The target was the Mut7-C RNAse domain-containing protein from Roseivirga.

Target sequence: MRCSSGKIQYDSQQLAEDALIDQHIYKGFAEHQGPQNVYECRDCGYWHMTSKNAERLPRLQEMIDSGEMRKKQQASQWERRF

Starting antibody Fv, with heavy (HC) and light (LC) chains each numbered sequentially: VH: DVQLQESGPGLVKPSQSLSLTCSVTGYSIDDDYFWSWIRQFPGNKLEWMGYIEDDEVLGFNPSLKSRFSITRDTSKNQFFLKLNSVTTEDTATYYCTRDGDFLDEPDFWGQGTSVTVSS VL: DIQLTQTTSSLSASLGDRVTISCRASQDIFAYLNWYQQKPDGTVKLLIYYTNKLESGVPSRFTASGSGRDYSLAISNLEQEDIATYFCQQYLSLRVTFGGGTKLEIK

Computed backbone of the complex, before any changes:
């Protein structure tokens, strides 16, 4: 489903965060690319992803700092080749 | 409502550069989403050319890499396509699109602008 | 690149019919597939995203399904406004690709 803004509606904060992490893994975004955080929309009451005016999601930052994101991105590209 | 409109010359000579403008209303191109160019050849084949996030071109077709760029002017709420060294094989209808919410889902398309490459 | 094949390039049907349009990917695309409608005047709109989710404002007579490599779009109770070319599109990779399209005509 989509908000009147055109953004995808996530039923919970956790679902939006999971989607954000999945997009970074599957699309292979560099640290500064793609969605950086999630927020609860005042207009529709659902959760959205954003790349603007937000601090980076702590879970994303932790995965970047530990090198886990890069490992998962590499593994994801390997799996899709097969 | 979000609206996109392509503009630019309809005829370009071989070896010259093709320059197109996408004018956007109802949403700021400096906000979320990716902004992309898609072209449709005679015979209906669609080719996704690439998109821009901020000022970085991403997801481009490697066969086009050396010849094309996407840029933007946020003060005018416009983004642009430049395709160098065109040949008759670049004859197509060019669409600009907004790619939905980081998922590569073009949810708004311009009307399309026809470009012919001919002597 | 991931190839999408729509084996039927054109289709003719009567008003009120149900039609099914197929799309087959060259590899598993994990449900990352959309459907688009292009009207004869060239205007394009998103119909279905993520295999089977209906875009806002699209009539419920459009449905879709699929998994793995095989996906389909179904249109029931065909109306005159459904005259269009229908394209599938994958977004598993950043190298987005489209199917060749299926042109639907009403008898």
């Amino acid at each position: 489903m989509r908000c009147s803004s055109g953004k995808i509606q996530y039923d919970s904060q956790q679902l939006a965060e999971d989607a954000l992490i999945d997009q970074h893994i599957y699309k292979g975004f560099a640290e500064h690319q793609g969605p950086q955080n999630v927020y609860e929309c005042r207009d529709c009451g659902y959760w959205h992803m954003t790349s603007k005016n937000a601090e980076r999601l702590p879970r994303l930052q932790e995965m970047i700092d530990s090198g886990e994101m890069r490992k998962k991105q590499q593994a994801s590209q390997w799996e899709r080749r097969f | 409502d979000v609206q996109l409109q392509e503009s630019g010359p309809g005829l370009v000579k071989p070896s010259q550069s093709l320059s197109l403008t996408c004018s956007v209303t109802g949403y700021s191109i400096d906000d979320d989403y990716f902004w992309s160019w898609i072209r449709q050849f005679p015979g209906n084949k669609l080719e996704w050319m690439g998109y821009i996030e901020d000022d970085e071109v991403l997801g481009f077709n490697p066969s086009l890499k050396s010849r094309f760029s996407i840029t933007r002017d946020t003060s005018k709420n416009q983004f642009f396509l430049k395709l160098n060294s065109v040949t008759t094989e670049d004859t197509a209808t060019y669409y600009c699109t907004r790619d939905g919410d980081f998922l590569d889902e073009p949810d708004f398309w311009g009307q399309g602008t026809s470009v012919t490459v001919s002597s | 690149d991931i190839q999408l094949t729509q084996t039927t390039s054109s289709l003719s049907a009567s008003l009120g019919d149900r039609v099914t349009i197929s799309c087959r990917a060259s590899q598993d695309i994990f449900a990352y597939l959309n459907w688009y409608q292009q009207k004869p005047d060239g205007t394009v709109k998103l119909l279905i995203y993520y295999t089977n989710k209906l875009e806002s404002g699209v009539p419920s007579r459009f449905t879709a399904s699929g998994s793995g490599r095989d996906y389909s779009l179904a249109i029931s109770n065909l109306e005159q406004e459904d005259i269009a070319t229908y394209f599938c599109q994958q977004y598993l990779s950043l190298r987005v690709t489209f199917g060749g399209g299926t042109k639907l005509e009403i008898k």

All structures and binding outcomes here are predictions, with no affinity measurements behind them.

## Variant 1: LC 92

Changing LC leucine 92 to methionine left predicted binding about the same. In CDR-L3, both side chains rested against target Arg80, suggesting that either nonpolar residue could serve. LC Met92 added a backbone hydrogen bond to that arginine, while LC Tyr91 lost one to target Lys27. The starting design remained the parent, the best design so far.

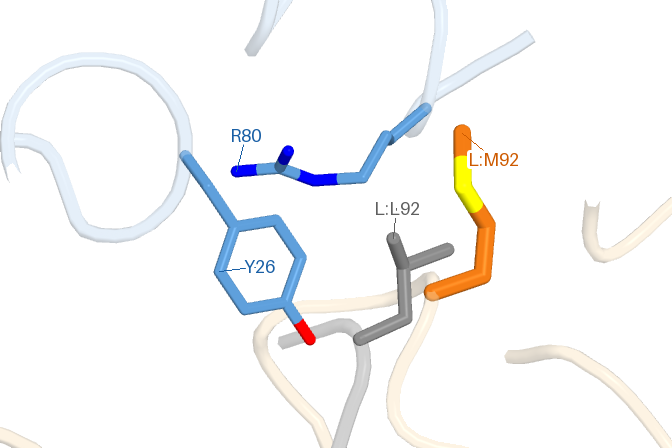
LC leucine 92 to methionine near target Tyr26 and Arg80, with the old side chain gray, the new one orange and target residues blue. The close-ups each come from a single predicted structure, whose polar contacts are dashed; the text follows the consensus of the predictions, so the two can differ.

## Variant 2: HC 31, 102; LC 32, 91

HC aspartate 31 to leucine, HC phenylalanine 102 to valine, LC tyrosine 32 to tryptophan and LC tyrosine 91 to tryptophan gave a variant predicted to bind worse. No reliable pose emerged. In the parent, HC Phe102 of CDR-H3 covered target Gly34, Pro35 and Met49 through Ser51. Valine may have been too small for that patch, although its effect was not isolated.

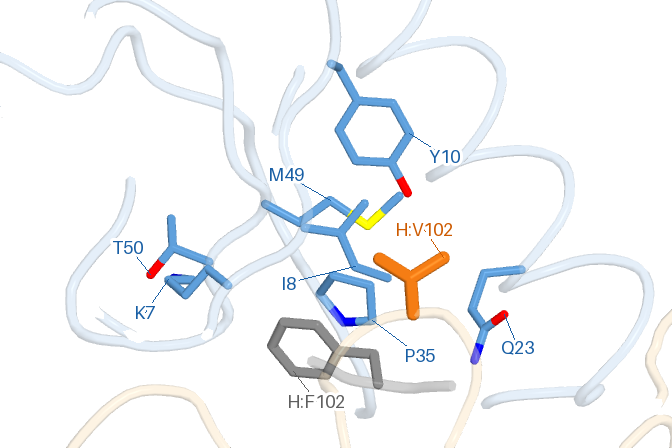
HC phenylalanine 102 to valine near target Pro35, Met49 and Thr50.

## Variant 3: HC 30, 53, 58, 101

With HC aspartate 30 to asparagine, glutamate 53 to arginine, leucine 58 to valine and aspartate 101 to glycine, the antibody was predicted to bind worse. Its placement was uncertain. The changes removed the HC Asp101 carboxylate that had paired with target Lys7 and reduced the negative charge facing a lysine-bearing surface, either of which could have hurt.

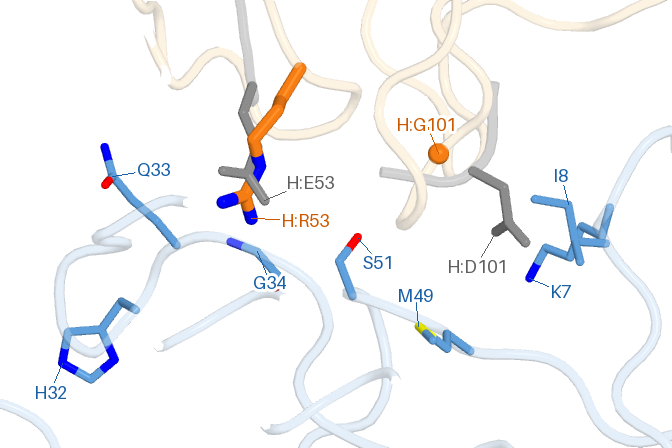
HC aspartate 101 to glycine and glutamate 53 to arginine near target Lys7, Ile8 and Gly34.

## Variant 4: HC 105; LC 27, 53

A variant combining HC glutamate 105 to phenylalanine, LC glutamine 27 to proline and LC lysine 53 to threonine was predicted to bind better and became the parent. The contacts did not readily explain why. HC 105 gave up a salt bridge to target Arg2, LC 27 lost a hydrogen bond to the target Arg80 backbone, and LC 53 had no lasting contact in either form. HC Asp107 now packed against target Arg2, but the like-charged HC Arg98 also lay close.

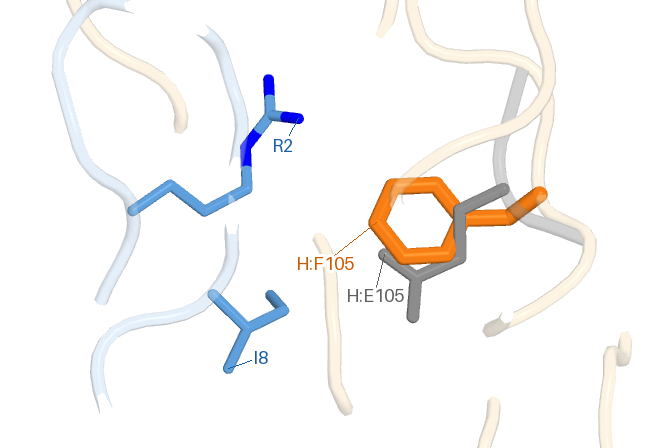
HC glutamate 105 to phenylalanine near target Arg2 and Ile8.

## Variant 5: HC 104

After the single change of HC aspartate 104 to leucine, the design was predicted to bind better. This CDR-H3 residue lost its salt bridge to target Lys27 but still lay against it, and LC Tyr32 gained contacts with target Gln23 and Tyr26. Lysine has a long hydrocarbon stem, which leucine may have covered without the cost of stripping water from a carboxylate. The change was carried forward.

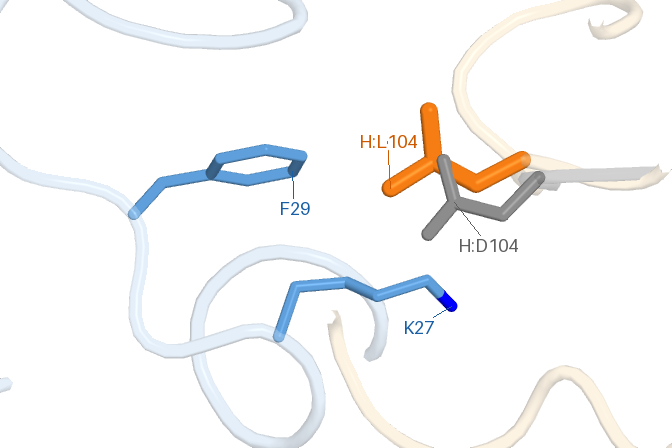
HC aspartate 104 to leucine near target Lys27 and Phe29.

## Variant 6: HC 58, 102; LC 92

HC leucine 58 to phenylalanine, HC phenylalanine 102 to valine and LC leucine 92 to tryptophan produced a design predicted to bind far worse. It could not be placed with confidence. Valine again replaced the broad ring at HC 102, but the larger residues might also have crowded target Gln33 and Tyr26, where the leucines had rested.

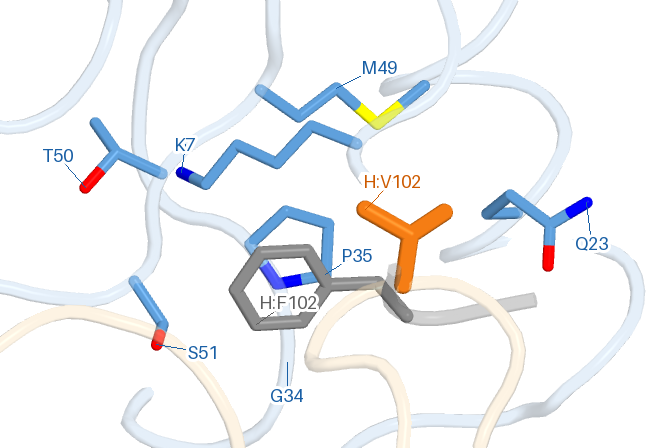
HC phenylalanine 102 to valine near target Gly34, Pro35 and Met49.

## Variant 7: HC 33, 54, 107

The variant carrying HC tyrosine 33 to phenylalanine, aspartate 54 to tryptophan and aspartate 107 to asparagine was predicted to bind worse. Lacking a hydroxyl, HC Phe33 lost the hydrogen bonds to the backbone of target Ser5 through Lys7. Salt bridges from HC 54 to target Lys52 and from HC 107 to target Arg2 also disappeared. The tryptophan's new contacts with target Ser51 and Lys52 apparently did not compensate.

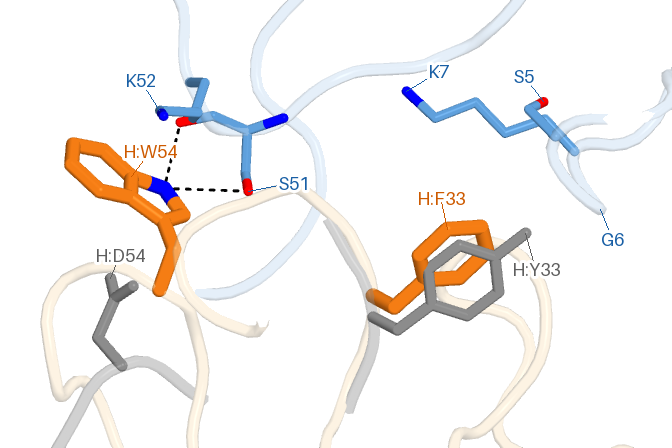
HC tyrosine 33 to phenylalanine and aspartate 54 to tryptophan near target Gly6, Lys7, Ser51 and Lys52.

## Variant 8: HC 53, 99, 100; LC 51

HC glutamate 53 to lysine, aspartate 99 to methionine and glycine 100 to glutamine, with LC threonine 51 to alanine, gave a design predicted to bind better. All four entered the parent. HC Gln100 reached the target where glycine had not, hydrogen bonding to its Gly6 backbone and packing against its Ile8. In CDR-H2, HC Lys53 traded contacts with target Gln33 and Gly34 for a hydrogen bond to target Ser51, despite the nearby positive charge of target Lys52. The other two positions made no persistent contact, and no single change could be credited.

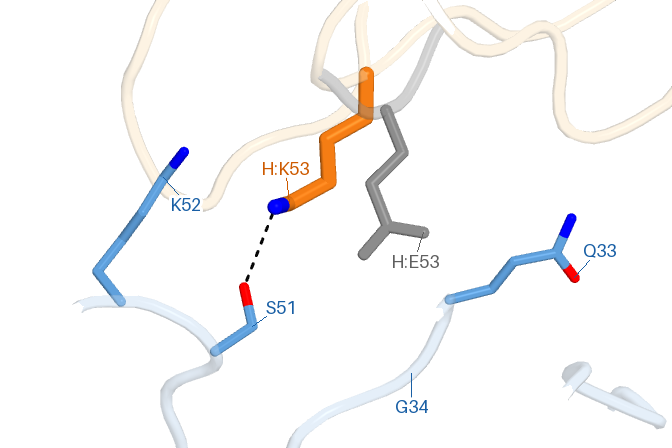
HC glutamate 53 to lysine near target Gln33, Gly34, Ser51 and Lys52.

## Variant 9: LC 94

Changing LC leucine 94 to glutamate yielded an antibody predicted to bind far worse. The CDR-L3 leucine had only grazed target Lys27, and glutamate found no stable partner, so local contacts explained little. Elsewhere, HC Asp32 lost its hydrogen bonds to target Thr50 and Ser51, suggesting a wider disturbance.

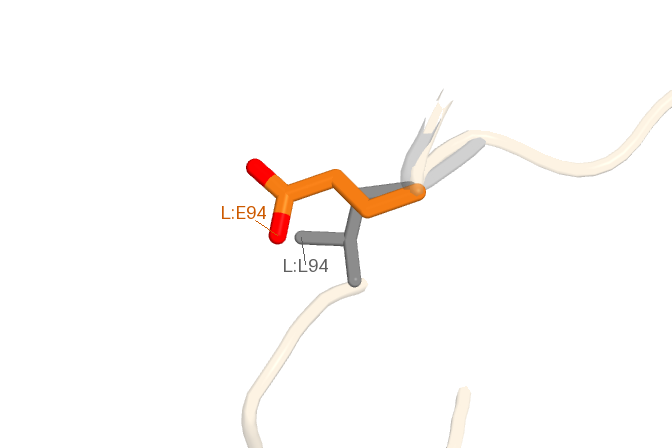
LC leucine 94 to glutamate, with the parent overlaid on the new pose and no target residue near enough to draw.

## Variant 10: LC 91

With LC tyrosine 91 changed to aspartate, the design was predicted to bind worse. The backbone hydrogen bond from this CDR-L3 position to target Lys27 survived, but HC Asp54 lost its salt bridge to target Lys52. The ring may have supported the interface indirectly.

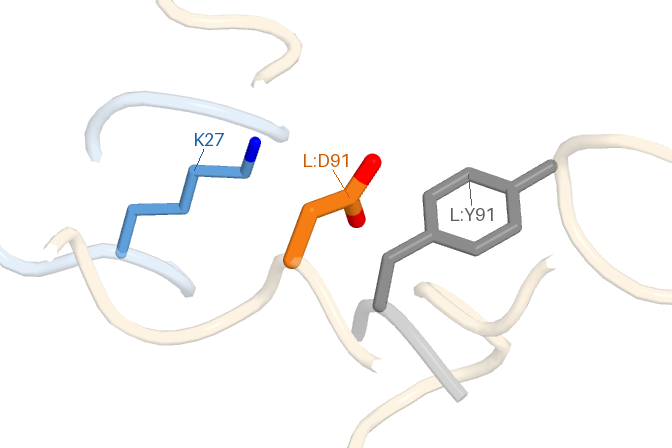
LC tyrosine 91 to aspartate near target Lys27.

## Variant 11: HC 58; LC 27, 91

Combining HC leucine 58 to lysine, LC proline 27 to glutamine and LC tyrosine 91 to aspartate gave a variant predicted to bind far worse. HC 58 no longer packed against target Phe29 and Gln33, LC Gln27 only brushed target Arg80, and LC Asp91 kept the backbone bond. The setback exceeded that of the aspartate alone, plausibly because of the lost leucine packing.

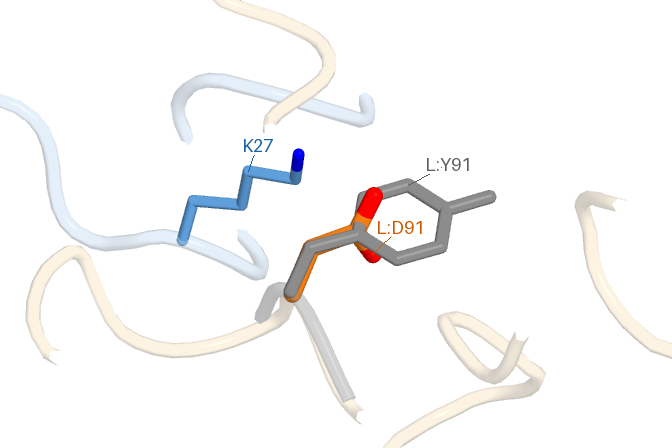
LC tyrosine 91 to aspartate near target Lys27, with the parent overlaid on the new pose.

## Variant 12: HC 30, 101, 103

After HC aspartate 30 to glutamine, aspartate 101 to serine and leucine 103 to methionine, the antibody was predicted to bind far worse, in a different pose. HC 30 lost its backbone bond to target Lys52, and HC 101 exchanged its salt bridge with target Lys7 for a hydrogen bond to target Asp22. Whereas leucine had fitted against target Ile8 and Gln23, methionine scarcely reached the isoleucine. The original residues probably helped seat the loops.

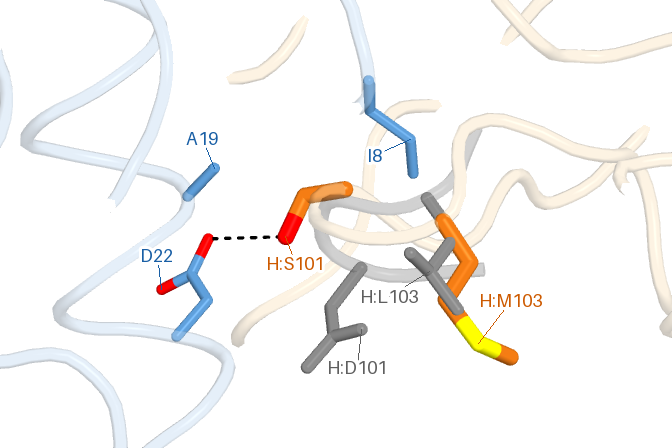
HC leucine 103 to methionine and aspartate 101 to serine near target Ile8, Ala19 and Asp22, with the parent overlaid on the new pose.

## Variant 13: HC 32, 100, 107

A design with HC aspartate 32 to threonine, glutamine 100 to tyrosine and aspartate 107 to glutamine was predicted to bind far worse. It had no dependable pose. The aspartates had paired with target Lys7 and Arg2, respectively, and neutral replacements could not form those salt bridges. Tyrosine may also have fitted poorly beside target Gly6 and Ile8.

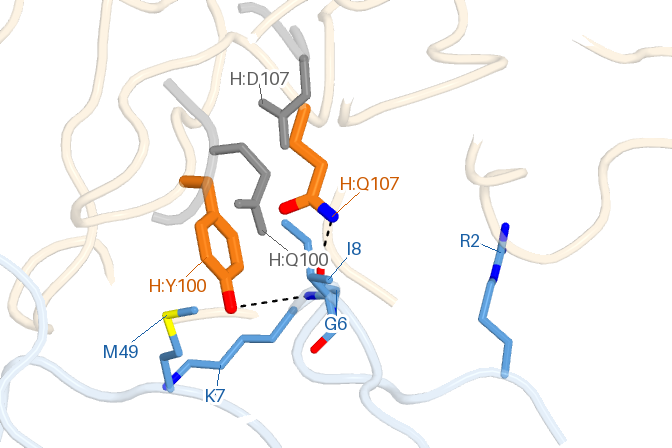
HC glutamine 100 to tyrosine and aspartate 107 to glutamine near target Arg2, Gly6 and Ile8.

## Variant 14: HC 56, 103; LC 91, 94

HC glutamate 56 to glutamine, HC leucine 103 to phenylalanine, LC tyrosine 91 to phenylalanine and LC leucine 94 to methionine made a variant predicted to bind worse. HC Phe103 additionally reached target Tyr10 and Met49, and LC Met94 lay against target Lys27 and Phe29. However, HC 56 lost its hydrogen bond to target Gln33, and HC Leu58 left target Phe29. Added packing thus did not ensure a better prediction.

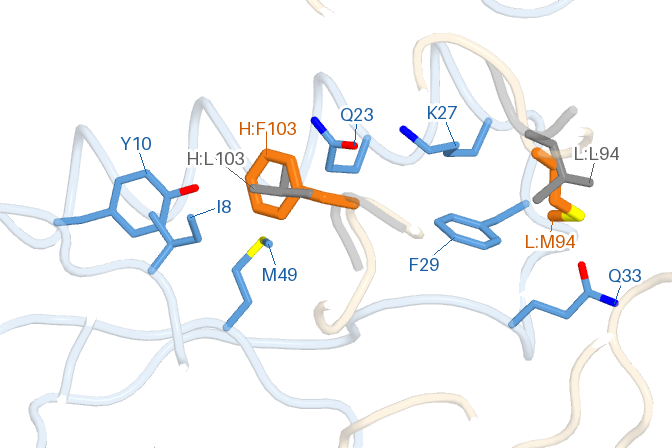
HC leucine 103 to phenylalanine and LC leucine 94 to methionine near target Tyr10, Lys27, Phe29 and Met49.

## Variant 15: HC 33

Predicted binding was essentially unchanged by HC tyrosine 33 to leucine, and the parent was retained. This CDR-H1 position lost its hydrogen bonds to the backbone of target Ser5 through Lys7, and HC Asp101 lost its salt bridge. New contacts may have compensated, as HC Tyr27 bonded to the target Ser5 backbone and HC Asp32 packed against target Lys7 and Lys52.

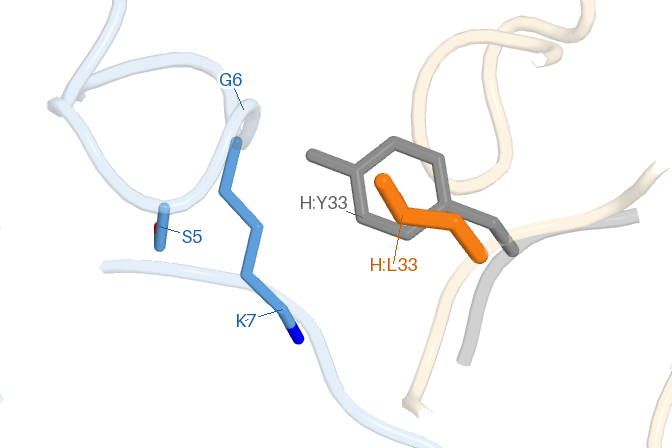
HC tyrosine 33 to leucine near target Ser5, Gly6 and Lys7.

## Variant 16: HC 32, 53, 102; LC 32

With HC aspartate 32 to glutamate, lysine 53 to leucine and phenylalanine 102 to leucine, plus LC tyrosine 32 to arginine, the design was predicted to bind worse. HC Glu32 kept the salt bridge to target Lys7, but all three HC positions lost some or all of their contact with target Ser51. LC Arg32 exchanged a hydrogen bond to target Gln23 for a salt bridge to target Asp22. A looser fit around the serine may have outweighed that new pairing.

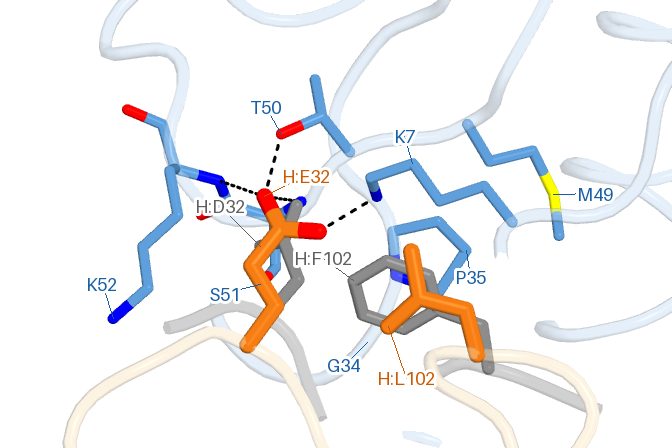
HC phenylalanine 102 to leucine and aspartate 32 to glutamate near target Lys7, Pro35, Thr50 and Ser51.

## The resulting design

Variant 8, which also carried the changes of variants 4 and 5, was the best overall. It was predicted to bind far better than the starting antibody, with moderate confidence in the modelled interface.

Final sequence: VH: DVQLQESGPGLVKPSQSLSLTCSVTGYSIDDDYFWSWIRQFPGNKLEWMGYIKDDEVLGFNPSLKSRFSITRDTSKNQFFLKLNSVTTEDTATYYCTRMQDFLLFPDFWGQGTSVTVSS VL: DIQLTQTTSSLSASLGDRVTISCRASPDIFAYLNWYQQKPDGTVKLLIYYANTLESGVPSRFTASGSGRDYSLAISNLEQEDIATYFCQQYLSLRVTFGGGTKLEIK

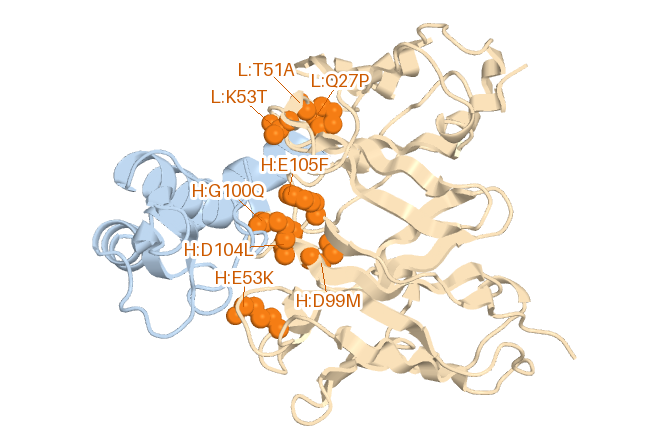
The whole final complex, with the target pale blue, the antibody pale orange and side chains that differ from the start as orange spheres.

The predictions favored a nonpolar center in CDR-H3: an aromatic ring at HC 102 over target Pro35 and Met49, leucine at HC 103 against target Ile8 and Gln23, and leucine at HC 104 against target Lys27 and Phe29. Only the last preference was isolated by a single change.

Around that center, the favored design placed acids opposite the target's basic residues: HC Asp32 and Asp101 at target Lys7, HC Asp54 at target Lys52, and HC Asp107 and LC Glu55 at target Arg2. HC Leu58 supplied packing, while HC Gln100, LC Tyr32 and LC Tyr49 both packed and hydrogen bonded. HC 33 tolerated leucine, and LC 92 tolerated methionine.

The predictions argued most directly against acids at HC 104, LC 91 and LC 94, even though all three positions lay near target Lys27. Less certainly, because those changes came in groups, they disfavored shrinking HC Phe102 or neutralizing the aspartates that paired with target Arg2, Lys7 and Lys52.